Target, a YopX domain-containing protein from Bacillales: MDKKIQVSRPIKFRAWDVFAKEMDYEVTIDPDGKVAAFNPLDGQYVRGFSDDEKVLMQYTGLKDRNGKEIYEGDVIQMDCGCDSEYGCSHGPWHGYVKWDPETASYELRDMDGRWSGEAFEESMTDEYLVVGNIYETPLEDTP

Starting binder, a nanobody (VHH): EVQLVESGGGLVQAGGSLRLSCVASGITLDSNLMAWYRQPPGNERDWVATIYGTTTFYADSVKGRFTVSRDNAKNTLYLQMNSLEPEDTATYYCWDAVHEIWGQGTLVTVSS

Backbone model:
Amino acid sequence: MDKKIQVSRPIKFRAWDVFAKEMDYEVTIDPDGKVAAFNPLDGQYVRGFSDDEKVLMQYTGLKDRNGKEIYEGDVIQMDCGCDSEYGCSHGPWHGYVKWDPETASYELRDMDGRWSGEAFEESMTDEYLVVGNIYETPLEDTP
Amino acid sequence: EVQLVESGGGLVQAGGSLRLSCVASGITLDSNLMAWYRQPPGNERDWVATIYGTTTFYADSVKGRFTVSRDNAKNTLYLQMNSLEPEDTATYYCWDAVHEIWGQGTLVTVSS
């Protein structure tokens, strides 16, 4: 019991439906690594969707400070570490989660698309807050 | 195929204004995270401004002079550049986080 080797995290995905402009968290992946399309009448596999039709994003295996699962493409807020007793003029930091094939890992990018200099790692999850993702329109207080 | 096409560049006197446009062509671009960069002659490409939803971020060198905005109905990103300085001379590029693609660039030349 106490020697259960966890080789992998829960393996799951979401997909952005490019046409419908909706995020789908209930996806099946075919053997070619594409989102599977099924006939709605009989449930038979038809084909894999192209990347132009559905964009896959993998669950990173980490959760934010509220327990929300963090996926590739999520926008992360981190509050400043300043002591509020003395006042703080810093605003929160924002970045997004992206897979980096060069390091074979997820990284945090600044909102300008560059690597933030910060690792994306479990030790920092108490600092992370998912506030959106790069595909969906965030809620706005627009005049 | 998605392409980004910048326009609106040109020659302008110092203190003047220009408005750049970036239009996605092909399929509709769904990214809510887009940015402007610029490459001054003989230098590396520098970040200028980013828009995420209605939230905007600016490089210190352009803050207060440049405004990034988006018209989702036209699938177009804008950069309003005011109080232009000769140091703003550069080729300006549009960038999209979802597809990680760049436009062809539009040249802005600010003369003194």
């Amino acid at each position: 019991m106490d020697k259960k080797i966890q080789v992998s995290r829960p393996i799951k995905f979401r997909a952005w439906d490019v046409f419908a402009k909706e995020m789908d968290y209930e996806v099946t992946i075919d053997p070619d690594g594409k989102v599977a399309a099924f006939n709605p009448l009989d449930g038979q596999y038809v084909r894999g969707f192209s990347d132009d039709e559905k964009v896959l994003m993998q669950y990173t295996g980490l959760k934010d400070r509220n327990g929300k699962e963090i996926y590739e493409g999520d926008v992360i807020q981190m509050d400043c570490g300043c002591d509020s007793e003395y006042g703080c003029s810093h605003g929160p930091w924002h970045g997004y989660v992206k897979w980096d094939p060069e390091t074979a890992s997820y990284e945090l990018r600044d909102m300008d698309g560059r690597w933030s200099g910060e690792a994306f790692e479990e030790s920092m999850t108490d600092e992370y807050l998912v506030v959106g993702n790069i595909y969906e329109t965030p809620l706005e207080d627009t005049p | 195929e998605v392409q980004l096409v910048e326009s609106g560049g040109g020659l302008v006197q110092a203190g003047g204004s220009l408005r750049l446009s970036c239009v996605a062509s092909g399929i509709t671009l769904d990214s809510n995270l887009m940015a402007w960069y610029r490459q001054p002659p003989g230098n590396e490409r520098d970040w200028v401004a980013t828009i995420y939803g209605t939230t905007t971020f600016y490089a210190d060198s352009v803050k207060g002079r440049f405004t990034v905005s988006r018209d989702n109905a036209k699938n177009t990103l804008y950069l309003q550049m005011n109080s232009l300085e000769p140091e703003d001379t550069a080729t300006y590029y549009c960038w999209d986080a979802v597809h990680e693609i760049w436009g062809q660039g539009t040249l802005v030349t600010v003369s003194s």

The site combined target strand residues, including W16, K21, V75, H94, Y96, K98 and R109, with loop residues M111–G113 and N133–P138. Numbering was sequential along each chain and followed no antibody scheme. All structures and binding changes were predicted computationally, and none was confirmed by measurement. Each design was made by changing the parent sequence, the best binder up to that point.

Changing the starting binder by D30T and L33P in CDR1 and V98I in CDR3 was predicted to weaken binding. Neither sequence could be placed reliably on the target, so contacts offered no explanation.

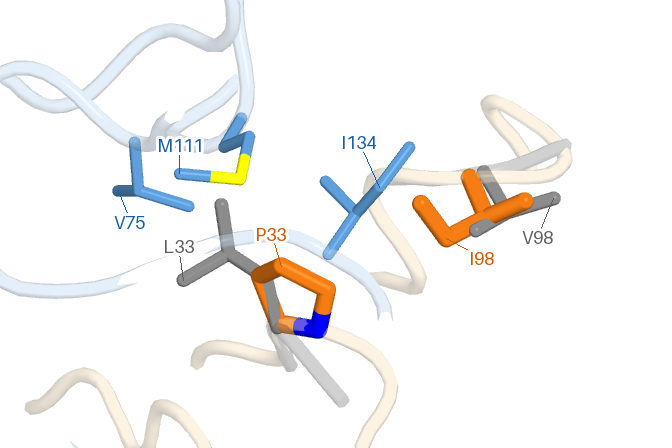
L33P and V98I near target V75, M111 and I134, with the old binder laid onto the new pose (old side chains gray, new ones orange, target blue). In every panel, a dashed line is a polar contact in that particular model; the text follows the consensus of the predictions, so the two can differ.

With N32F in CDR1, Y52W in CDR2 and V98P in CDR3, the binder was expected to bind far more tightly. A well-defined complex emerged. W52 lay against target V75, M111, V131–N133 and P138 and hydrogen-bonded to the backbone of N133 and E136. F32 met target W16 and Y135, while P98 met I134 and Y135. The new rings plausibly suited this largely nonpolar surface, although their contributions were not separated. This design became the parent sequence.

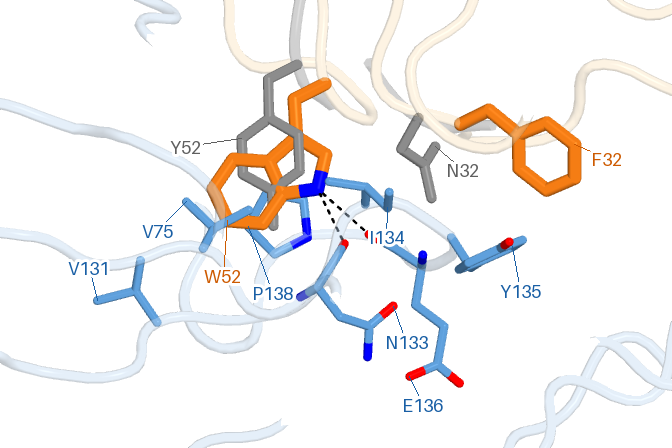
Y52W and N32F with target V75, V131 and N133–E136.

The CDR3 variant E100D was predicted to be a much weaker binder than its parent. E100 had rested on target K98 and formed a salt bridge with R109, whereas D100 held no stable contact. Binder S31 also lost target E136 and T137. Aspartate, one methylene shorter, apparently could not reach the basic residues here.

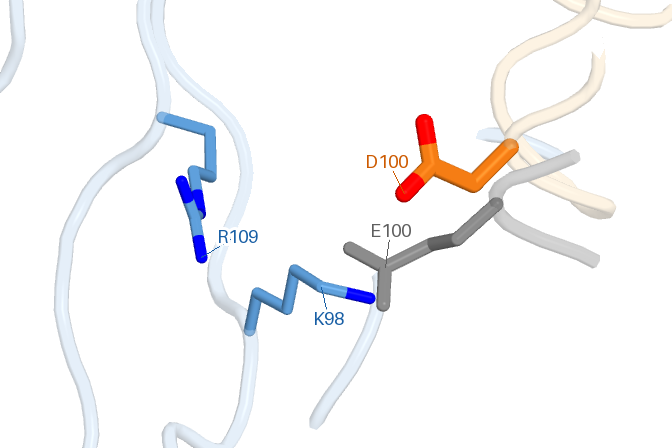
E100D with target K98 and R109.

Predicted binding after W95F in CDR3 was better than that of the parent sequence. W95 had hydrogen-bonded to target Y96, which F95 only grazed. Losing that bond did not explain the gain, though the smaller ring may have let the loop settle more favorably. The change was carried forward.

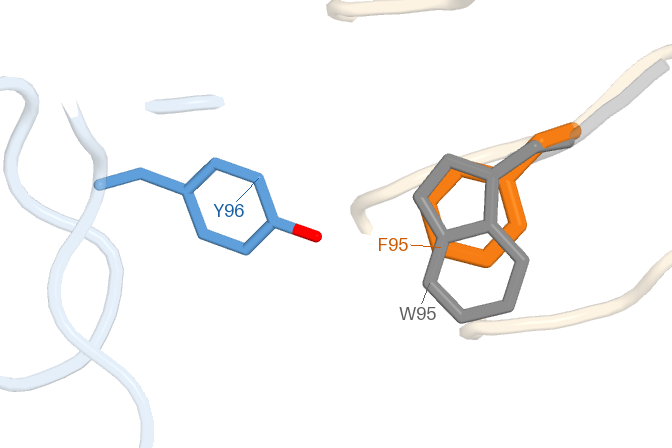
W95F with target Y96.

Changing the binder by S31G, W52V and P98L was predicted to weaken binding greatly. No reliable complex remained. Glycine removed the side chain beside target E136, valine could replace neither the broad surface nor the hydrogen-bond donor of W52, and leucine lacked the constraint of proline beside target I134 and Y135. Any of these could have contributed.

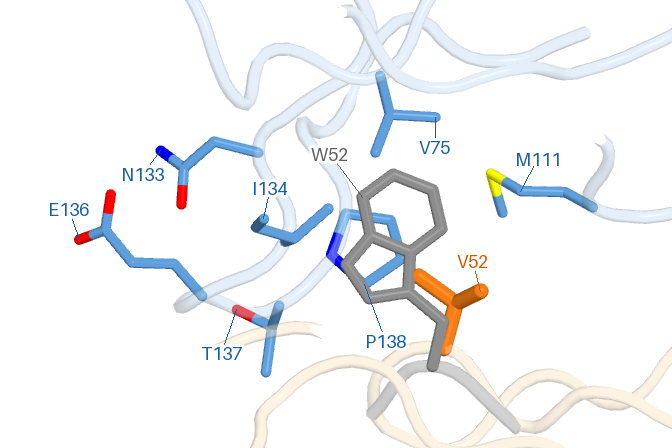
W52V laid onto the earlier pose, with target V75, M111, N133 and E136.

With F32V and the CDR2 change T50I, the binder was expected to bind far less tightly, and its placement became uncertain. F32 had contacted target W16 and Y135, and T50 had both touched M111 and hydrogen-bonded to its backbone. Valine offered less surface and isoleucine no hydroxyl, but the two effects could not be separated.

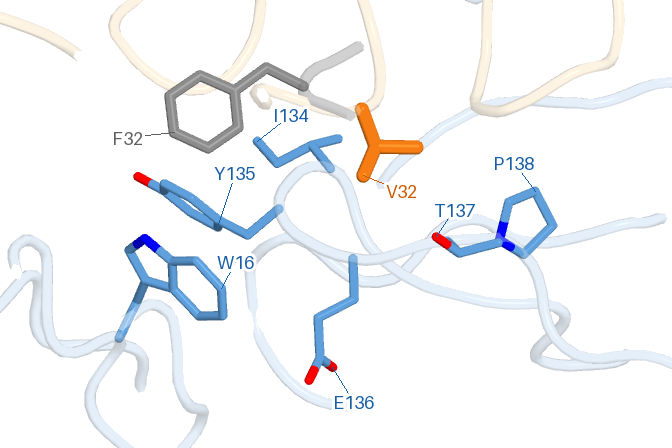
F32V with target W16, I134 and Y135.

The variant carrying W52Y and the CDR3 change A97V was computed to be much the weaker binder, with no dependable pose. Tyrosine may have covered the W52 patch poorly, or branched valine may have crowded target Y96 and I134, against which A97 had fitted.

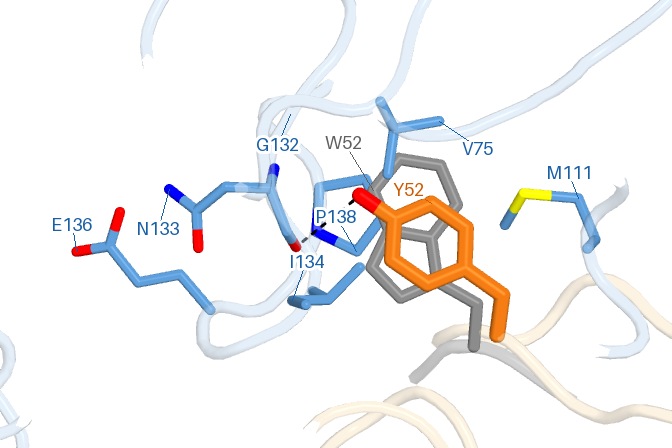
W52Y with target V75, M111, N133 and E136.

Predicted binding after E100D, now in the F95 background, was about on par with that of the parent sequence. Here E100 had only rested on target K98, and D100 kept that contact while adding a salt bridge to it. The earlier penalty thus seemed to depend on context. The parent kept E100.

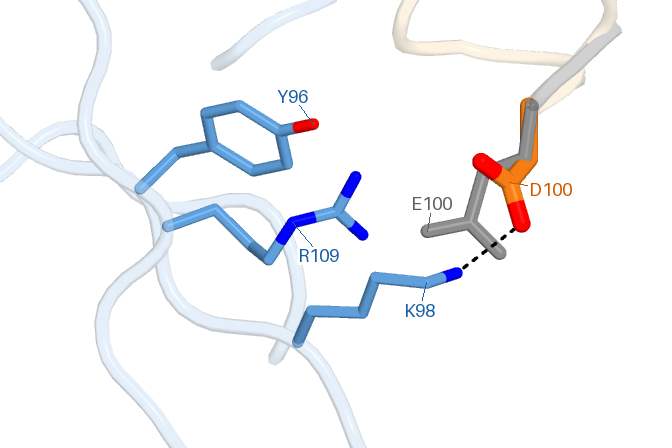
E100D with target Y96, K98 and R109.

Changing the binder by F32N, F95W and E100D was predicted to weaken binding sharply. The model no longer settled on a complex. Besides removing the ring that met target W16 and Y135, this design recreated the W95 and D100 pairing that had already fared badly.

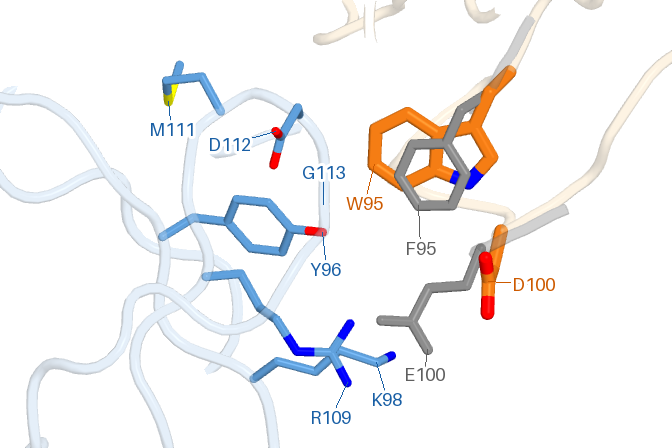
F95W and E100D with target Y96, K98 and R109.

With F95Y, the binder was expected to bind less tightly. Both rings made only marginal contact with target Y96, so contacts did not explain the difference. As tryptophan was also inferior, the position may have favored a ring without extra bulk or a polar group.

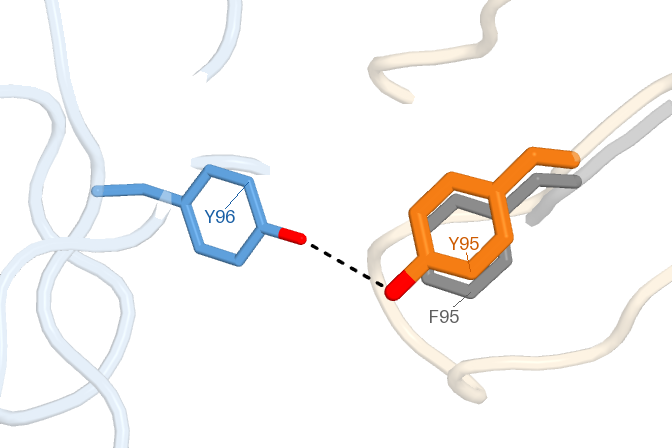
F95Y with target Y96.

The variant carrying L33Q, P98K and the CDR2 change T55P was predicted to bind much more weakly, and could not be placed with confidence. L33 had nestled against target Y96, M111 and I134, sharing a backbone hydrogen bond with I134, and P98 had lain on I134 and Y135. Polar or charged replacements probably suited these surfaces poorly. T55 had only brushed target P138, but proline could have distorted CDR2.

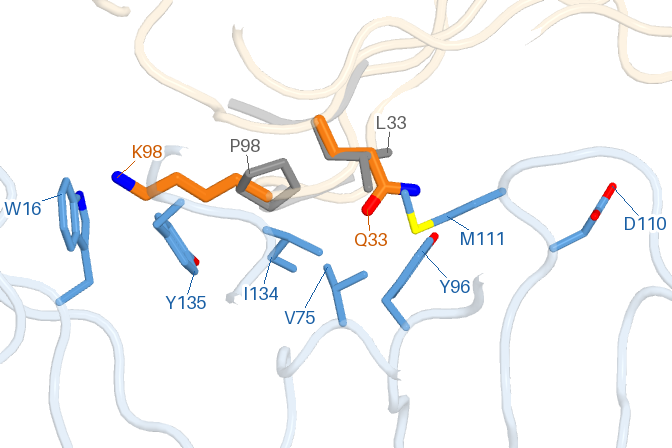
L33Q and P98K laid onto the earlier pose, with target Y96, M111, I134 and Y135.

Predicted binding after F32N and E100D was roughly equal to that of the parent sequence, which was retained. N32 only skimmed target I134 and Y135, and binder S31 lost target E136. Possibly in compensation, D100 formed salt bridges with target K98 and R109, and binder T28 hydrogen-bonded to target K21. F32 was therefore dispensable here. This design differed from the F32N, F95W and E100D variant only at position 95, which tied that collapse to tryptophan in this background.

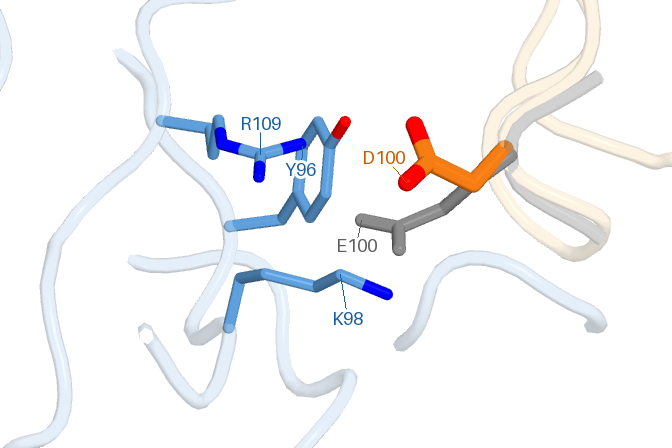
E100D with target Y96, K98 and R109.

Changing the binder by G53L and F57V in CDR2, together with P98L, was predicted to weaken binding markedly. No credible pose survived. Leucine added bulk where G53 had grazed target T137, valine removed the ring lying on target H94, M111 and D112, and P98 was again lost. No single cause could be assigned.

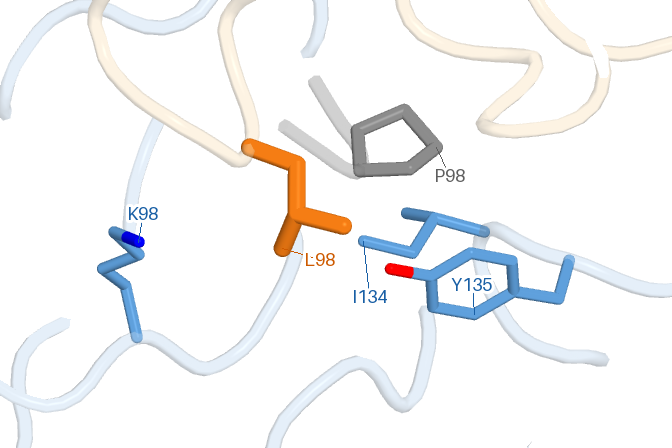
P98L with target K98, I134 and Y135.

With L33F, W52Y and P98Q, the binder was expected to bind far less tightly, and its position was unresolved. All three original residues had contacted the target stretch from V131 to P138, so changing their shapes together probably spoiled the fit there.

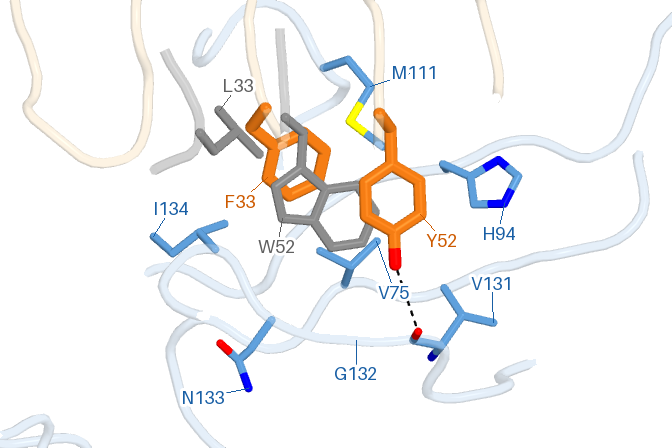
W52Y and L33F with target V75, M111 and V131–I134.

The variant carrying S31L, F57Y and E100S was modelled as a much weaker binder, although it kept a defined pose. L31 contacted target T137 in place of E136, Y57 preserved the contacts of F57 with target H94, M111 and D112, and S100 hardly reached target K98. Losing the acid beside a basic patch was one plausible cause, but it was not tested alone.

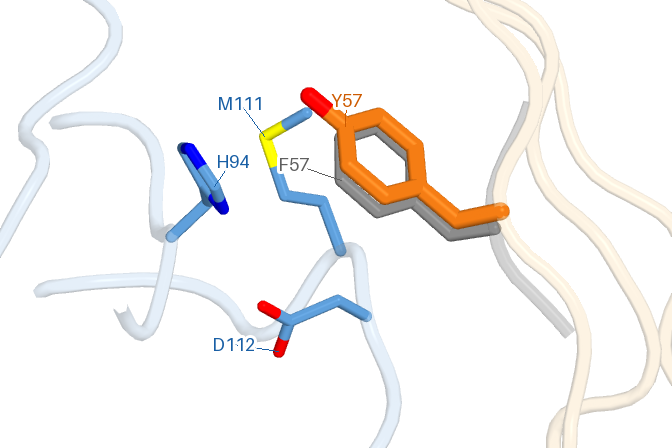
F57Y with target H94, M111 and D112.

Predicted binding after S31N and the CDR2 change T54D was better than that of the parent sequence. N31 touched both target E136 and T137, where S31 had touched only E136. Position 54 made no lasting contact before or after. The longer polar side chain at 31 may have helped, though an indirect effect of D54 remained possible. Both changes were carried forward.

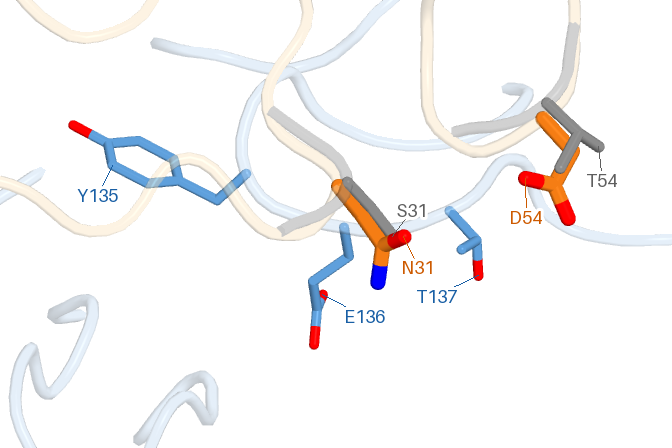
S31N and T54D with target Y135, E136 and T137.

Changing the binder by D30Q and W52Y was predicted to weaken binding greatly. The complex again became uncertain. Neutral glutamine could not keep the salt bridge from D30 to target K21, and tyrosine replaced the indole that had spanned target V75, M111 and the loop through P138. Either loss could have mattered.

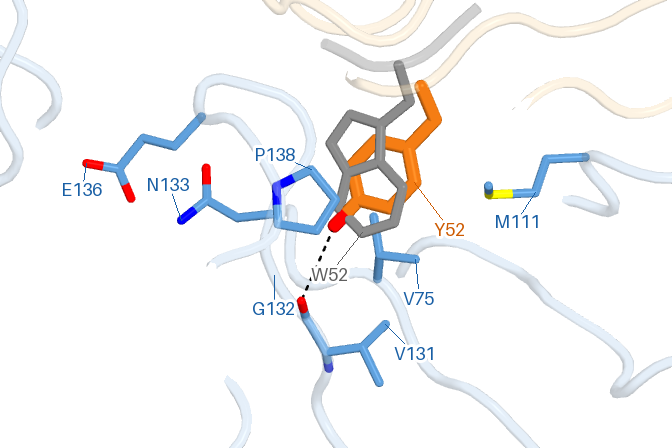
W52Y with target V75, M111, N133, E136 and P138.

The best design overall carried S31N, N32F, Y52W, T54D, W95F and V98P. It had a confidently modelled interface and was predicted to bind far better than the starting nanobody.

Its sequence was: EVQLVESGGGLVQAGGSLRLSCVASGITLDNFLMAWYRQPPGNERDWVATIWGDTTFYADSVKGRFTVSRDNAKNTLYLQMNSLEPEDTATYYCFDAPHEIWGQGTLVTVSS

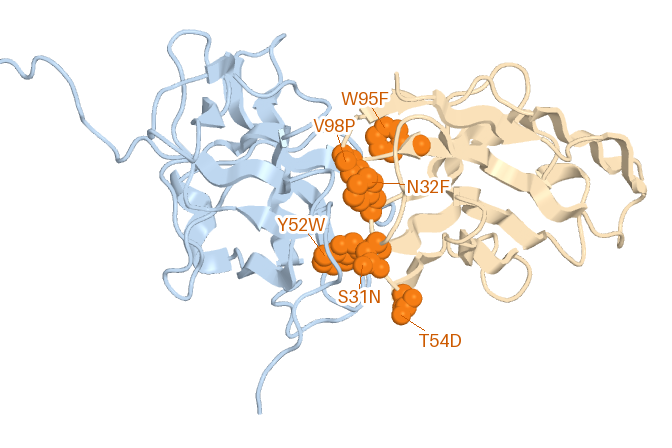
The whole final complex, with the target pale blue, the binder pale orange and side chains differing from the start as orange spheres.

Overall, the predictions favored close nonpolar packing around target M111 and the N133–P138 loop, supported by hydrogen bonds to the target backbone. Binder W52 supplied both, L33 and compact A97 met target I134, and rigid P98 lay on I134 and Y135. Every design that replaced W52, L33 or P98 fared worse, although none changed one of them alone. Binder T50, F57 and framework W47 covered target M111, while F32 met target W16 and Y135 but was replaceable alongside E100D.

Around this core, the models favored acids at binder positions 30 and 100, facing target K21 and the K98 and R109 pair, and asparagine at 31 together with aspartate at 54. Glutamate was the safer acid at 100, and phenylalanine the preferred ring at 95. The predictions argued against smaller side chains at 52, polar ones at 33 or 98, tyrosine at 95, and especially W95 combined with D100.